The target is an acylphosphatase from an unclassified Bacteroidota bacterium, and the binder is an antibody Fv. The site is mainly one face of a helix and the loop that follows it.

Target sequence: MNSVSRVRIVITGNAQRVGFRHRAFQAAVALGITGKAMYVDQSLVIEAEGNDSDLGMFISWCHKGPAGSVIDNIEVVAIEKLHSKSFDIVSGVLAAKPLVTINV

Starting design: VH: QVQLLQSGAELVRPGSSVKISCKASGYTFTDYDMHWVKQRPGQGLEWIGQIRPADGNTHYNGNFRDKATLTADKSSSTAYMHLSSLTSEDSAVYFCAREDSSSYALDYWGQGTLVTVSA VL: DIQMTQSPASLSVSVGETVTITCRASENILKLLIWYQQKQGKSPQLLVYAADNLADGVPSRFSGSGSGTQYSLKINSLQSEDFGSYYCQHILTPPGTFGAGTKLEIK

Predicted starting complex, target first:
């Protein structure tokens, strides 16, 4: 019984300066993780999908970070599976949506 | 053969400090993270922190952030833990342990270093 | 921090019996659960990683199981060399906390 899960991981720190997105791609391929990685403003946003233990190892890898990384914060949230077939790098740096005042 | 050889037992006074060494052999020191674990007499295991020798990156248990400092010397393949402001609560056996890069488990452990803090 | 609740704290059993030790994590640890054995006066030794994989050289009478927040270590046909203490650890996020341990004693 292979339970498959998907998470969104949001990492703040010096991710862009250390090539964290590309390193995450390499780690994902090695672990059989699918999804995508993108830079959004000052954050690295990763969606990762895989079986439990492989996904856990990927999350653990993110907490350690690649060589030279400084991680200020990591948030991991379960999200709905998309049955992704590959792990993709989204090129460039995306802008986050404008902030609105909300209570959450 | 993978070995982690720790420095010898320490008998120290309250308020002092101690530095424990963990010399690695039989593997490439910079390829594996090193962890430190505390065990008070008759008690269980308590995780202190970890260091990546390749770049000095560290993570600490919050309970030890003001107590322990982890360093590594790549040239001598030796990890160190410095314990400061010692009290009787710091009397324990301290282990170093290697994290396996495939399983992330602590697959090889040092023999332990007994630290005794007495007035 | 993720808390690990291990039970029982101690267990008195005879050679040949089957025992089960449990660990509950305070949140889903995605099978990143490790079991160690520590014989009195010795360093801990790895038994099981990723919840259900036996480390090299570990006898097949040991088995790990579980997912999510609930995990178990089972010892079939207990041998005299199996007495000692057992600890679980999660490694999903720092700090990688240990359970309080289970002391396995001869009845």
């Amino acid at each position: 019984m292979n339970s498959v899960s998907r998470v969104r991981i949001v990492i703040t720190g010096n991710a862009q300066r250390v090539g964290f997105r590309h390193r995450a791609f390499q780690a994902a391929v090695a672990l059989g993780i699918t999804g995508k990685a993108m830079y959004v403003d000052q954050s690295l946003v990763i969606e990762a999908e895989g079986n439990d233990s492989d996904l856990g190892m990927f999350i653990s890898w993110c907490h350690k970070g690649p060589a030279g990384s400084v991680i200020d914060n990591i948030e991991v949230v379960a999200i709905e599976k998309l049955h992704s077939k590959s792990f993709d790098i989204v090129s460039g740096v995306l802008a986050a949506k404008p902030l609105v005042t909300i209570n959450v | 053969q993978v070995q982690l050889l720790q420095s010898g037992a320490e008998l120290v006074r309250p308020g002092s400090s101690v530095k424990i060494s963990c010399k690695a052999s039989g593997y490439t020191f910079t390829d594996y993270d090193m962890h430190w674990v505390k065990q008070r007499p008759g008690q269980g295991l308590e995780w202190i922190g970890q260091i990546r020798p390749a770049d000095g990156n560290t993570h600490y248990n919050g309970n030890f952030r003001d107590k322990a400092t982890l360093t590594a010397d790549k040239s001598s393949s030796t990890a160190y833990m410095h314990l400061s402001s010692l009290t009787s609560e710091d009397s324990a056996v301290y282990f170093c342990a290697r994290e396996d890069s495939s399983s992330y488990a602590l697959d090889y452990w040092g023999q332990g270093t007994l630290v005794t803090v007495s007035a | 921090d993720i808390q690990m609740t291990q039970s029982p704290a101690s267990l008195s059993v005879s050679v040949g019996e089957t025992v089960t030790i449990t660990c509950r994590a305070s949140e889903n640890i995605l099978k990143l659960l490790i079991w160690y054995q520590q014989k009195q006066g010795k360093s801990p030794q790895l038994l099981v990683y990723a919840a259900d994989n036996l480390a090299d050289g570990v006898p097949s009478r040991f088995s790990g199981s579980g997912s999510g927040t609930q995990y178990s270590l089972k010892i079939n046909s207990l041998q005299s060399e199996d007495f000692g203490s057992y600890y679980c650890q999660h490694i999903l996020t720092p700090p990688g906390t240990f359970g309080a341990g289970t002391k396995l004693e001869i009845k």

These structures and binding effects are all model predictions, untested at the bench. Each chain is numbered sequentially; antibody residues are marked VH or VL, and unmarked residues are the target's. At the outset, VL lies along the helix from D52 to H63, while VH Y104 covers M57 and S60, VH E99 forms a salt bridge with K64, and VH R52 hydrogen-bonds to the G65 backbone.

The first variant combines S to K at position 102 of VH (CDR-H3) with I to L at position 91 of VL (CDR-L3), and is predicted to bind more tightly. Locally, little changes: VH K102 only grazes M57, as the serine did, and VL L91 keeps the backbone hydrogen bond to S60. Elsewhere, VH R52 gains contacts with K64, A67 and S69. That may explain the improvement, but neither mutation can be credited alone. This becomes the parent sequence.

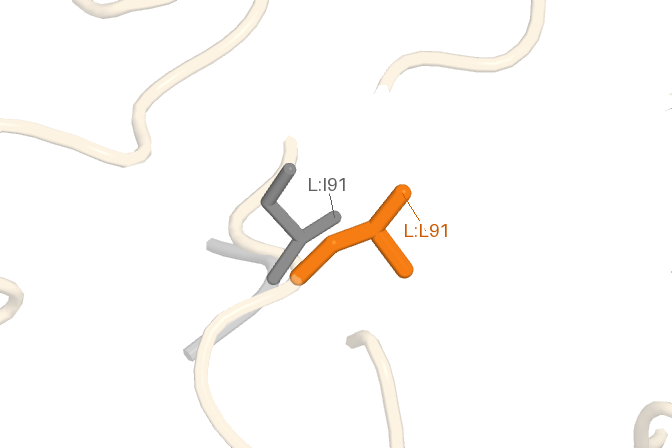
I to L at VL position 91, with the old side chain gray and the new one orange; target residues, blue in these close-ups, are too distant to be drawn here. Dashes in these pictures mark polar contacts in a single prediction; the description keeps to bonds found in a majority of the models.

L to Q at position 32 of VL, in CDR-L1, is predicted to impair binding severely. Glutamine still lies against G56 and M57 and adds a hydrogen bond to the S53 backbone, but VL L30 loses L55 and VH R52 loosens its hold on A67 and S69. An amide is probably a poor replacement for leucine on this nonpolar patch.

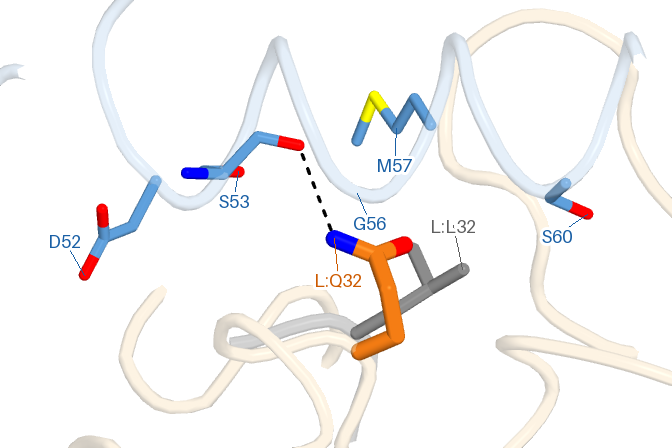
L to Q at VL position 32, beside target D52, S53, G56, M57 and S60.

With L to I at position 30 (CDR-L1) and P to R at position 94 (CDR-L3), both in VL, the modelled interface deteriorates sharply. The leucine rested on D52, L55 and G56, and the proline on H63. The variant cannot be placed reliably on the target, and this pair alone does not show which mutation is responsible.

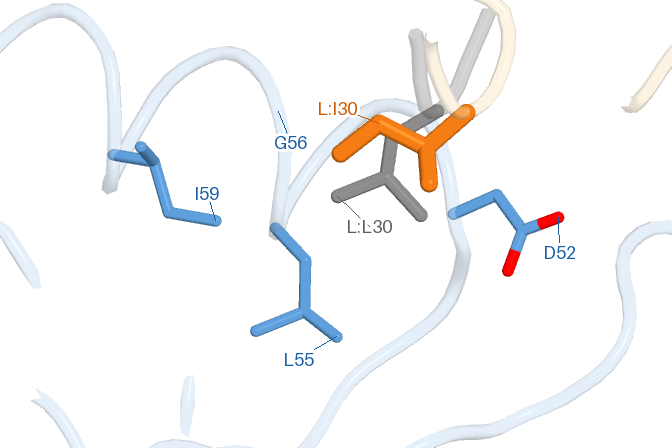
L to I at VL position 30, laid onto the parent's pose near target D52, L55, G56 and I59.

L to F at position 30 of VL leaves predicted binding about the same. The ring keeps G56 and exchanges D52 and L55 for V7 and I59, while VH loses some contacts with H63, A67 and S69. There seems to be room for a larger hydrophobic group, though with no net benefit, and leucine stays.

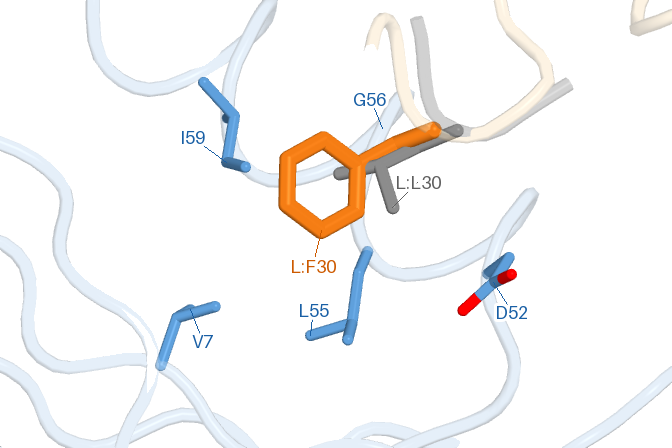
L to F at VL position 30, with target V7, D52, L55, G56 and I59.

A variant with K to P at position 31 of VL, in CDR-L1, is predicted to bind far more weakly. The lysine lay against D52 and S53; with proline, no dependable binding geometry emerges. Proline removes the backbone NH and restricts the chain, so it may distort the loop that presents the leucines on either side.

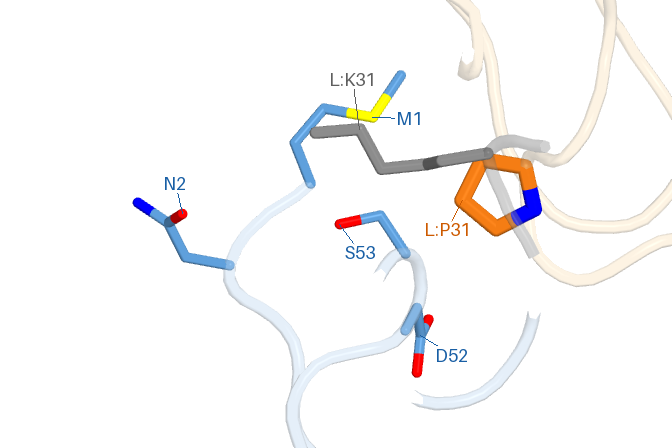
K to P at VL position 31, near target M1, N2, D52 and S53.

On its own, L to I at position 30 of VL is predicted to impair binding severely. The leucine's fit against D52, L55 and G56 gives way to an uncertain placement, so this mutation could account for the earlier pair's result. Since phenylalanine is tolerated, the likely problem is shape: isoleucine branches at the beta carbon, close to the backbone, whereas leucine and phenylalanine branch farther out.

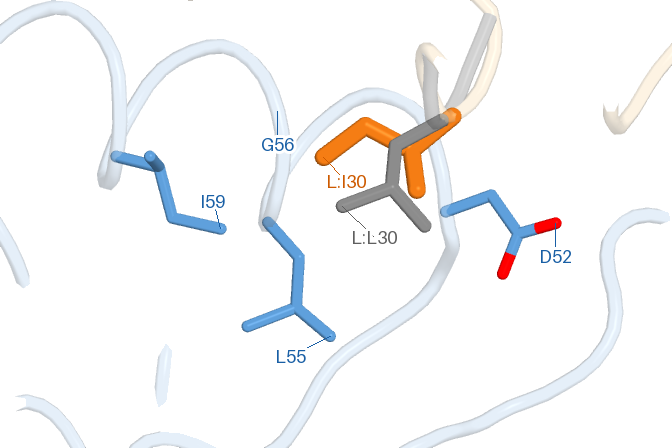
L to I at VL position 30, superimposed on the parent's pose with target D52, L55, G56 and I59.

The modelled interface deteriorates with D to W at position 55 of VH, in CDR-H2. Aspartate touches A67 and G68 and hydrogen-bonds to the G68 backbone; tryptophan keeps only A67. VH R52 also loses contacts with P66, A67 and S69, and extra contact around K64 does not compensate. The target loop appears to favor a small hydrogen-bond acceptor here.

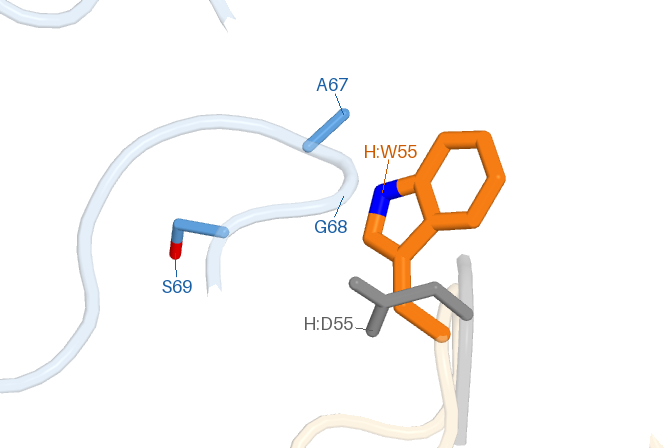
D to W at VH position 55, next to target A67, G68 and S69.

Pairing R to N at position 52 with N to R at position 57, both in CDR-H2 of VH, is predicted to weaken binding. VH N52 makes no lasting contact, while VH R57, replacing an asparagine that only brushed S69, takes over hydrogen bonds to K64, P66 and S69. The bond to G65 is not recovered, and VH D55 loses A67. Arginine suits the loop's exposed carbonyls, but apparently serves them better in the original arrangement.

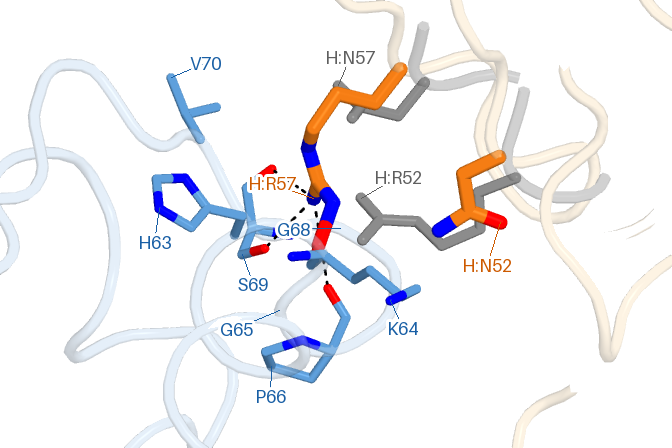
R to N at VH position 52 and N to R at VH position 57, facing target H63 through P66 and G68 through V70.

D to E at position 33 of VH, in CDR-H1, is predicted to improve binding. Aspartate scarcely reaches K64, whereas glutamate lies against it. The extra methylene plausibly supplies the reach while keeping a negative charge near the lysine, although no new salt bridge is seen. A hydrogen bond from VH H59 to the H63 backbone is lost, but the mutation joins the parent sequence.

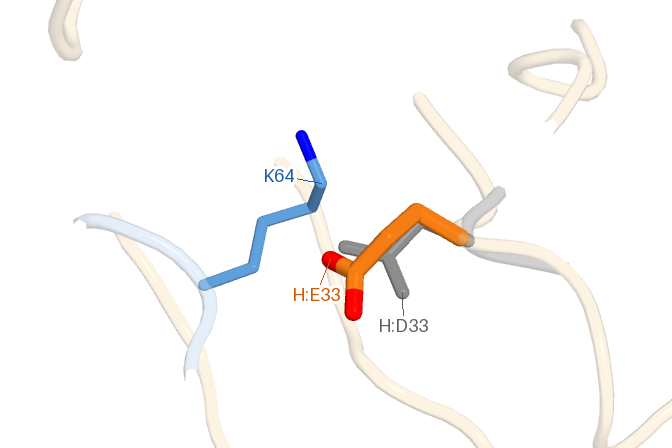
D to E at VH position 33, alongside target K64.

Predicted binding is essentially unchanged by K to S at position 31 of VL. Serine keeps S53 and gives up D52. The lysine's length and charge therefore seem dispensable, which supports a backbone explanation for the proline result. The parent sequence keeps lysine.

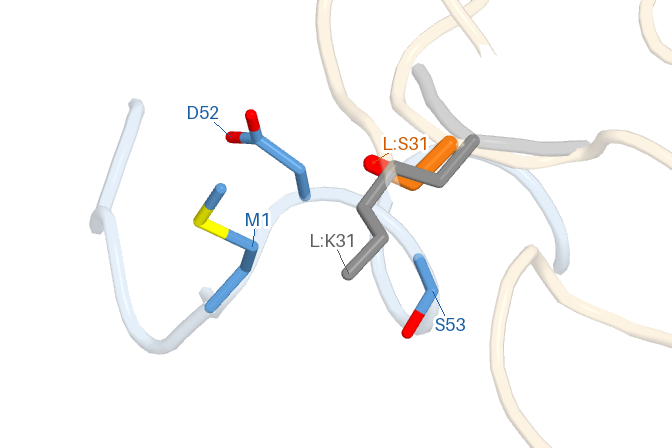
K to S at VL position 31, near target M1, D52 and S53.

With T to R at position 93 of VL, in CDR-L3, the antibody is predicted to bind more tightly. Both residues rest against H63. Arginine's long chain and flat guanidinium could cover a histidine ring better, but the contacts do not establish the cause. This variant becomes the parent sequence.

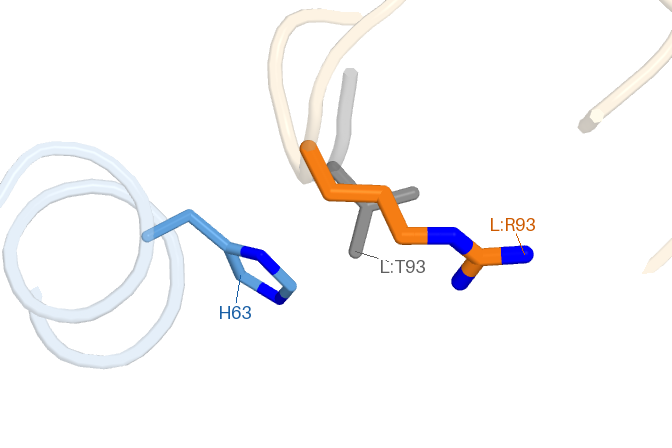
T to R at VL position 93, beside target H63.

Combining E to A at position 99 of VH (CDR-H3) with L to G at position 32 of VL is predicted to weaken binding drastically. The mutations remove both the carboxylate paired with K64 and the side chain covering G56 and M57, and the model finds no convincing arrangement for the complex. Either loss could matter; their effects cannot be separated.

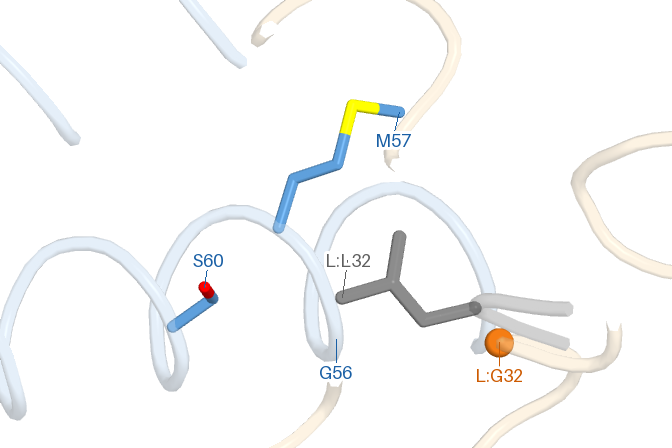
L to G at VL position 32, with target G56, M57 and S60.

Y to E at position 104 of VH, in CDR-H3, is predicted to impair binding. Tyrosine spans M57, S60 and W61. Glutamate keeps M57, hydrogen-bonds to S60 and forms a salt bridge with K64, but loses W61, while VH E99 and VH R52 also shed contacts. Aromatic coverage is probably worth more than another acid near a lysine already served by VH E33 and VH E99.

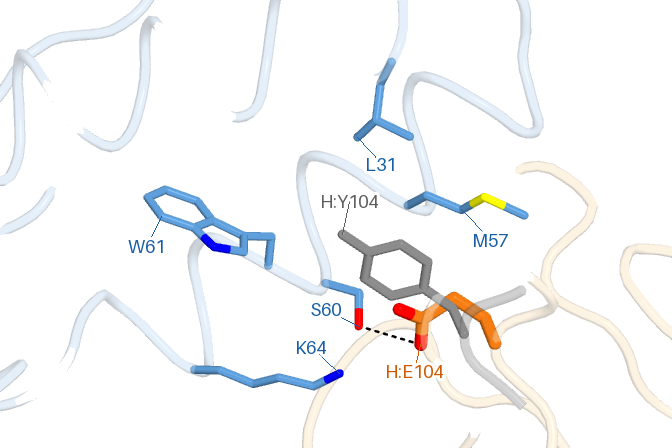
Y to E at VH position 104, among target L31, M57, S60, W61 and K64.

After L to T at position 92 of VL, in CDR-L3, the modelled interface deteriorates. Leucine fits against G56 and I59, whereas threonine only skims I59, S60 and H63. A new hydrogen bond from VL K31 to N2 does not make up the difference. Threonine is probably too short and polar to fill the space beside the helix glycine.

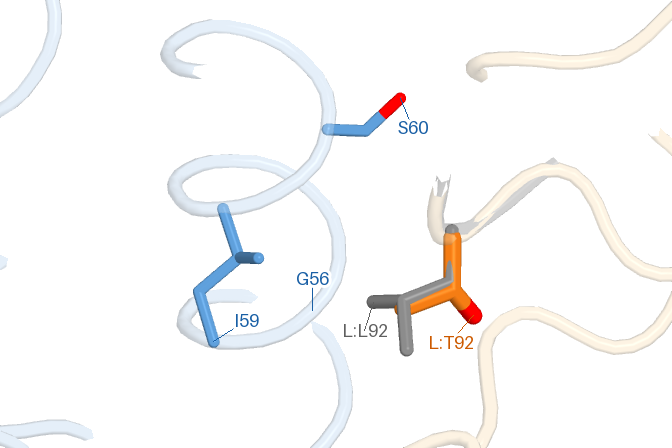
L to T at VL position 92, near target G56, I59 and S60.

The variant with D to P at position 55 of VH is predicted to bind more weakly. Like tryptophan, proline keeps A67 but loses the hydrogen bond to G68, and the VH R52 network is again disturbed. The shared loss in such different replacements suggests that aspartate helps hold CDR-H2 against the target loop.

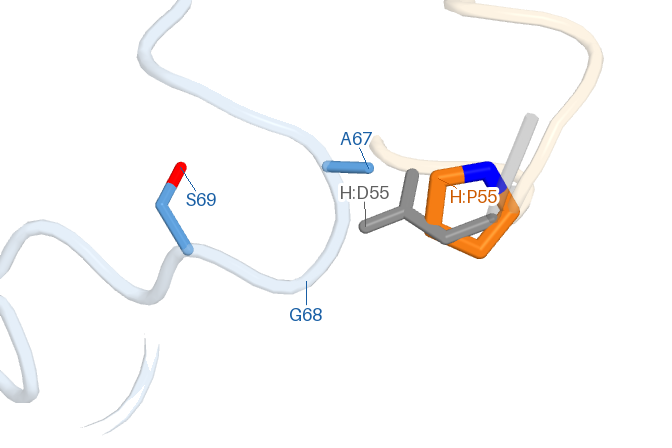
D to P at VH position 55, next to target A67, G68 and S69.

Together, E to N at position 33 of VH and L to I at position 30 of VL are predicted to impair binding severely. The parent residues contact K64 and the D52 end of the helix, respectively, but the variant has no well-defined position on the target. Isoleucine was already this damaging alone, so we learn little about the asparagine.

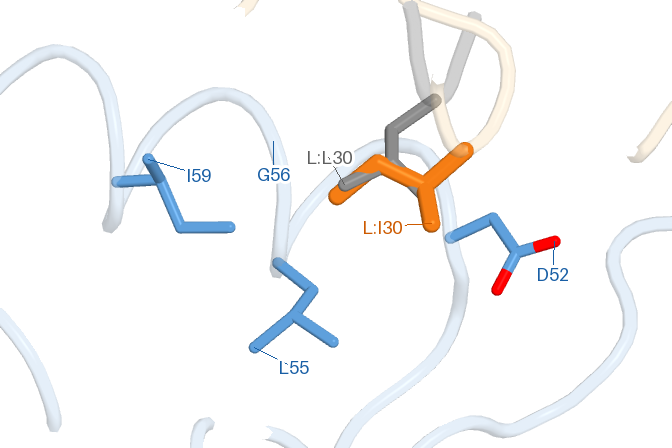
L to I at VL position 30, with target D52, L55, G56 and I59.

The best design overall carries VH E33 and K102 with VL L91 and R93. It is predicted to bind far more tightly than the starting design, and its interface is modelled with confidence.

Final design: VH: QVQLLQSGAELVRPGSSVKISCKASGYTFTDYEMHWVKQRPGQGLEWIGQIRPADGNTHYNGNFRDKATLTADKSSSTAYMHLSSLTSEDSAVYFCAREDSKSYALDYWGQGTLVTVSA VL: DIQMTQSPASLSVSVGETVTITCRASENILKLLIWYQQKQGKSPQLLVYAADNLADGVPSRFSGSGSGTQYSLKINSLQSEDFGSYYCQHLLRPPGTFGAGTKLEIK

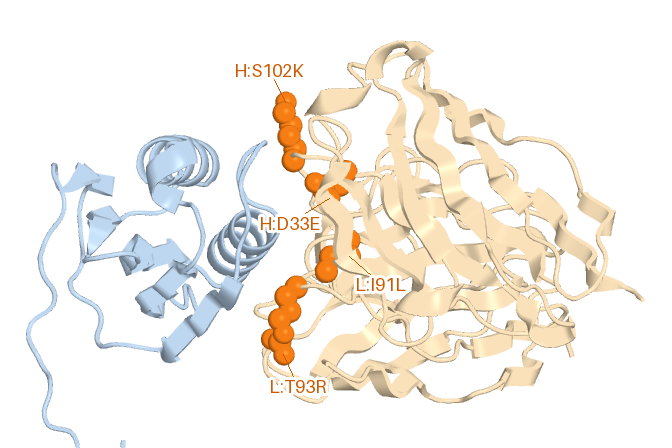
The whole final complex, with the target pale blue, the binder pale orange and side chains that differ from the start as orange spheres.

For this target, the predictions favor hydrophobic coverage of the helix around L55, G56, M57 and I59, supplied by leucines at VL positions 30, 32 and 92, with phenylalanine tolerated at 30. Aromatic VH Y104 extends that coverage to W61. Farther along, they favor VL R93 against H63 and glutamates at VH positions 33 and 99 around K64, although VH E99 and the H63 neighbor VL P94 were never changed alone. The following loop prefers the backbone hydrogen bonds offered by VH R52 and D55.

The predictions argue against isoleucine at VL position 30, proline at the otherwise serine-tolerant VL position 31, and tryptophan or proline at VH position 55. They also disfavor polar replacements for VL L32, VL L92 and VH Y104, even when these bring a new hydrogen bond or salt bridge.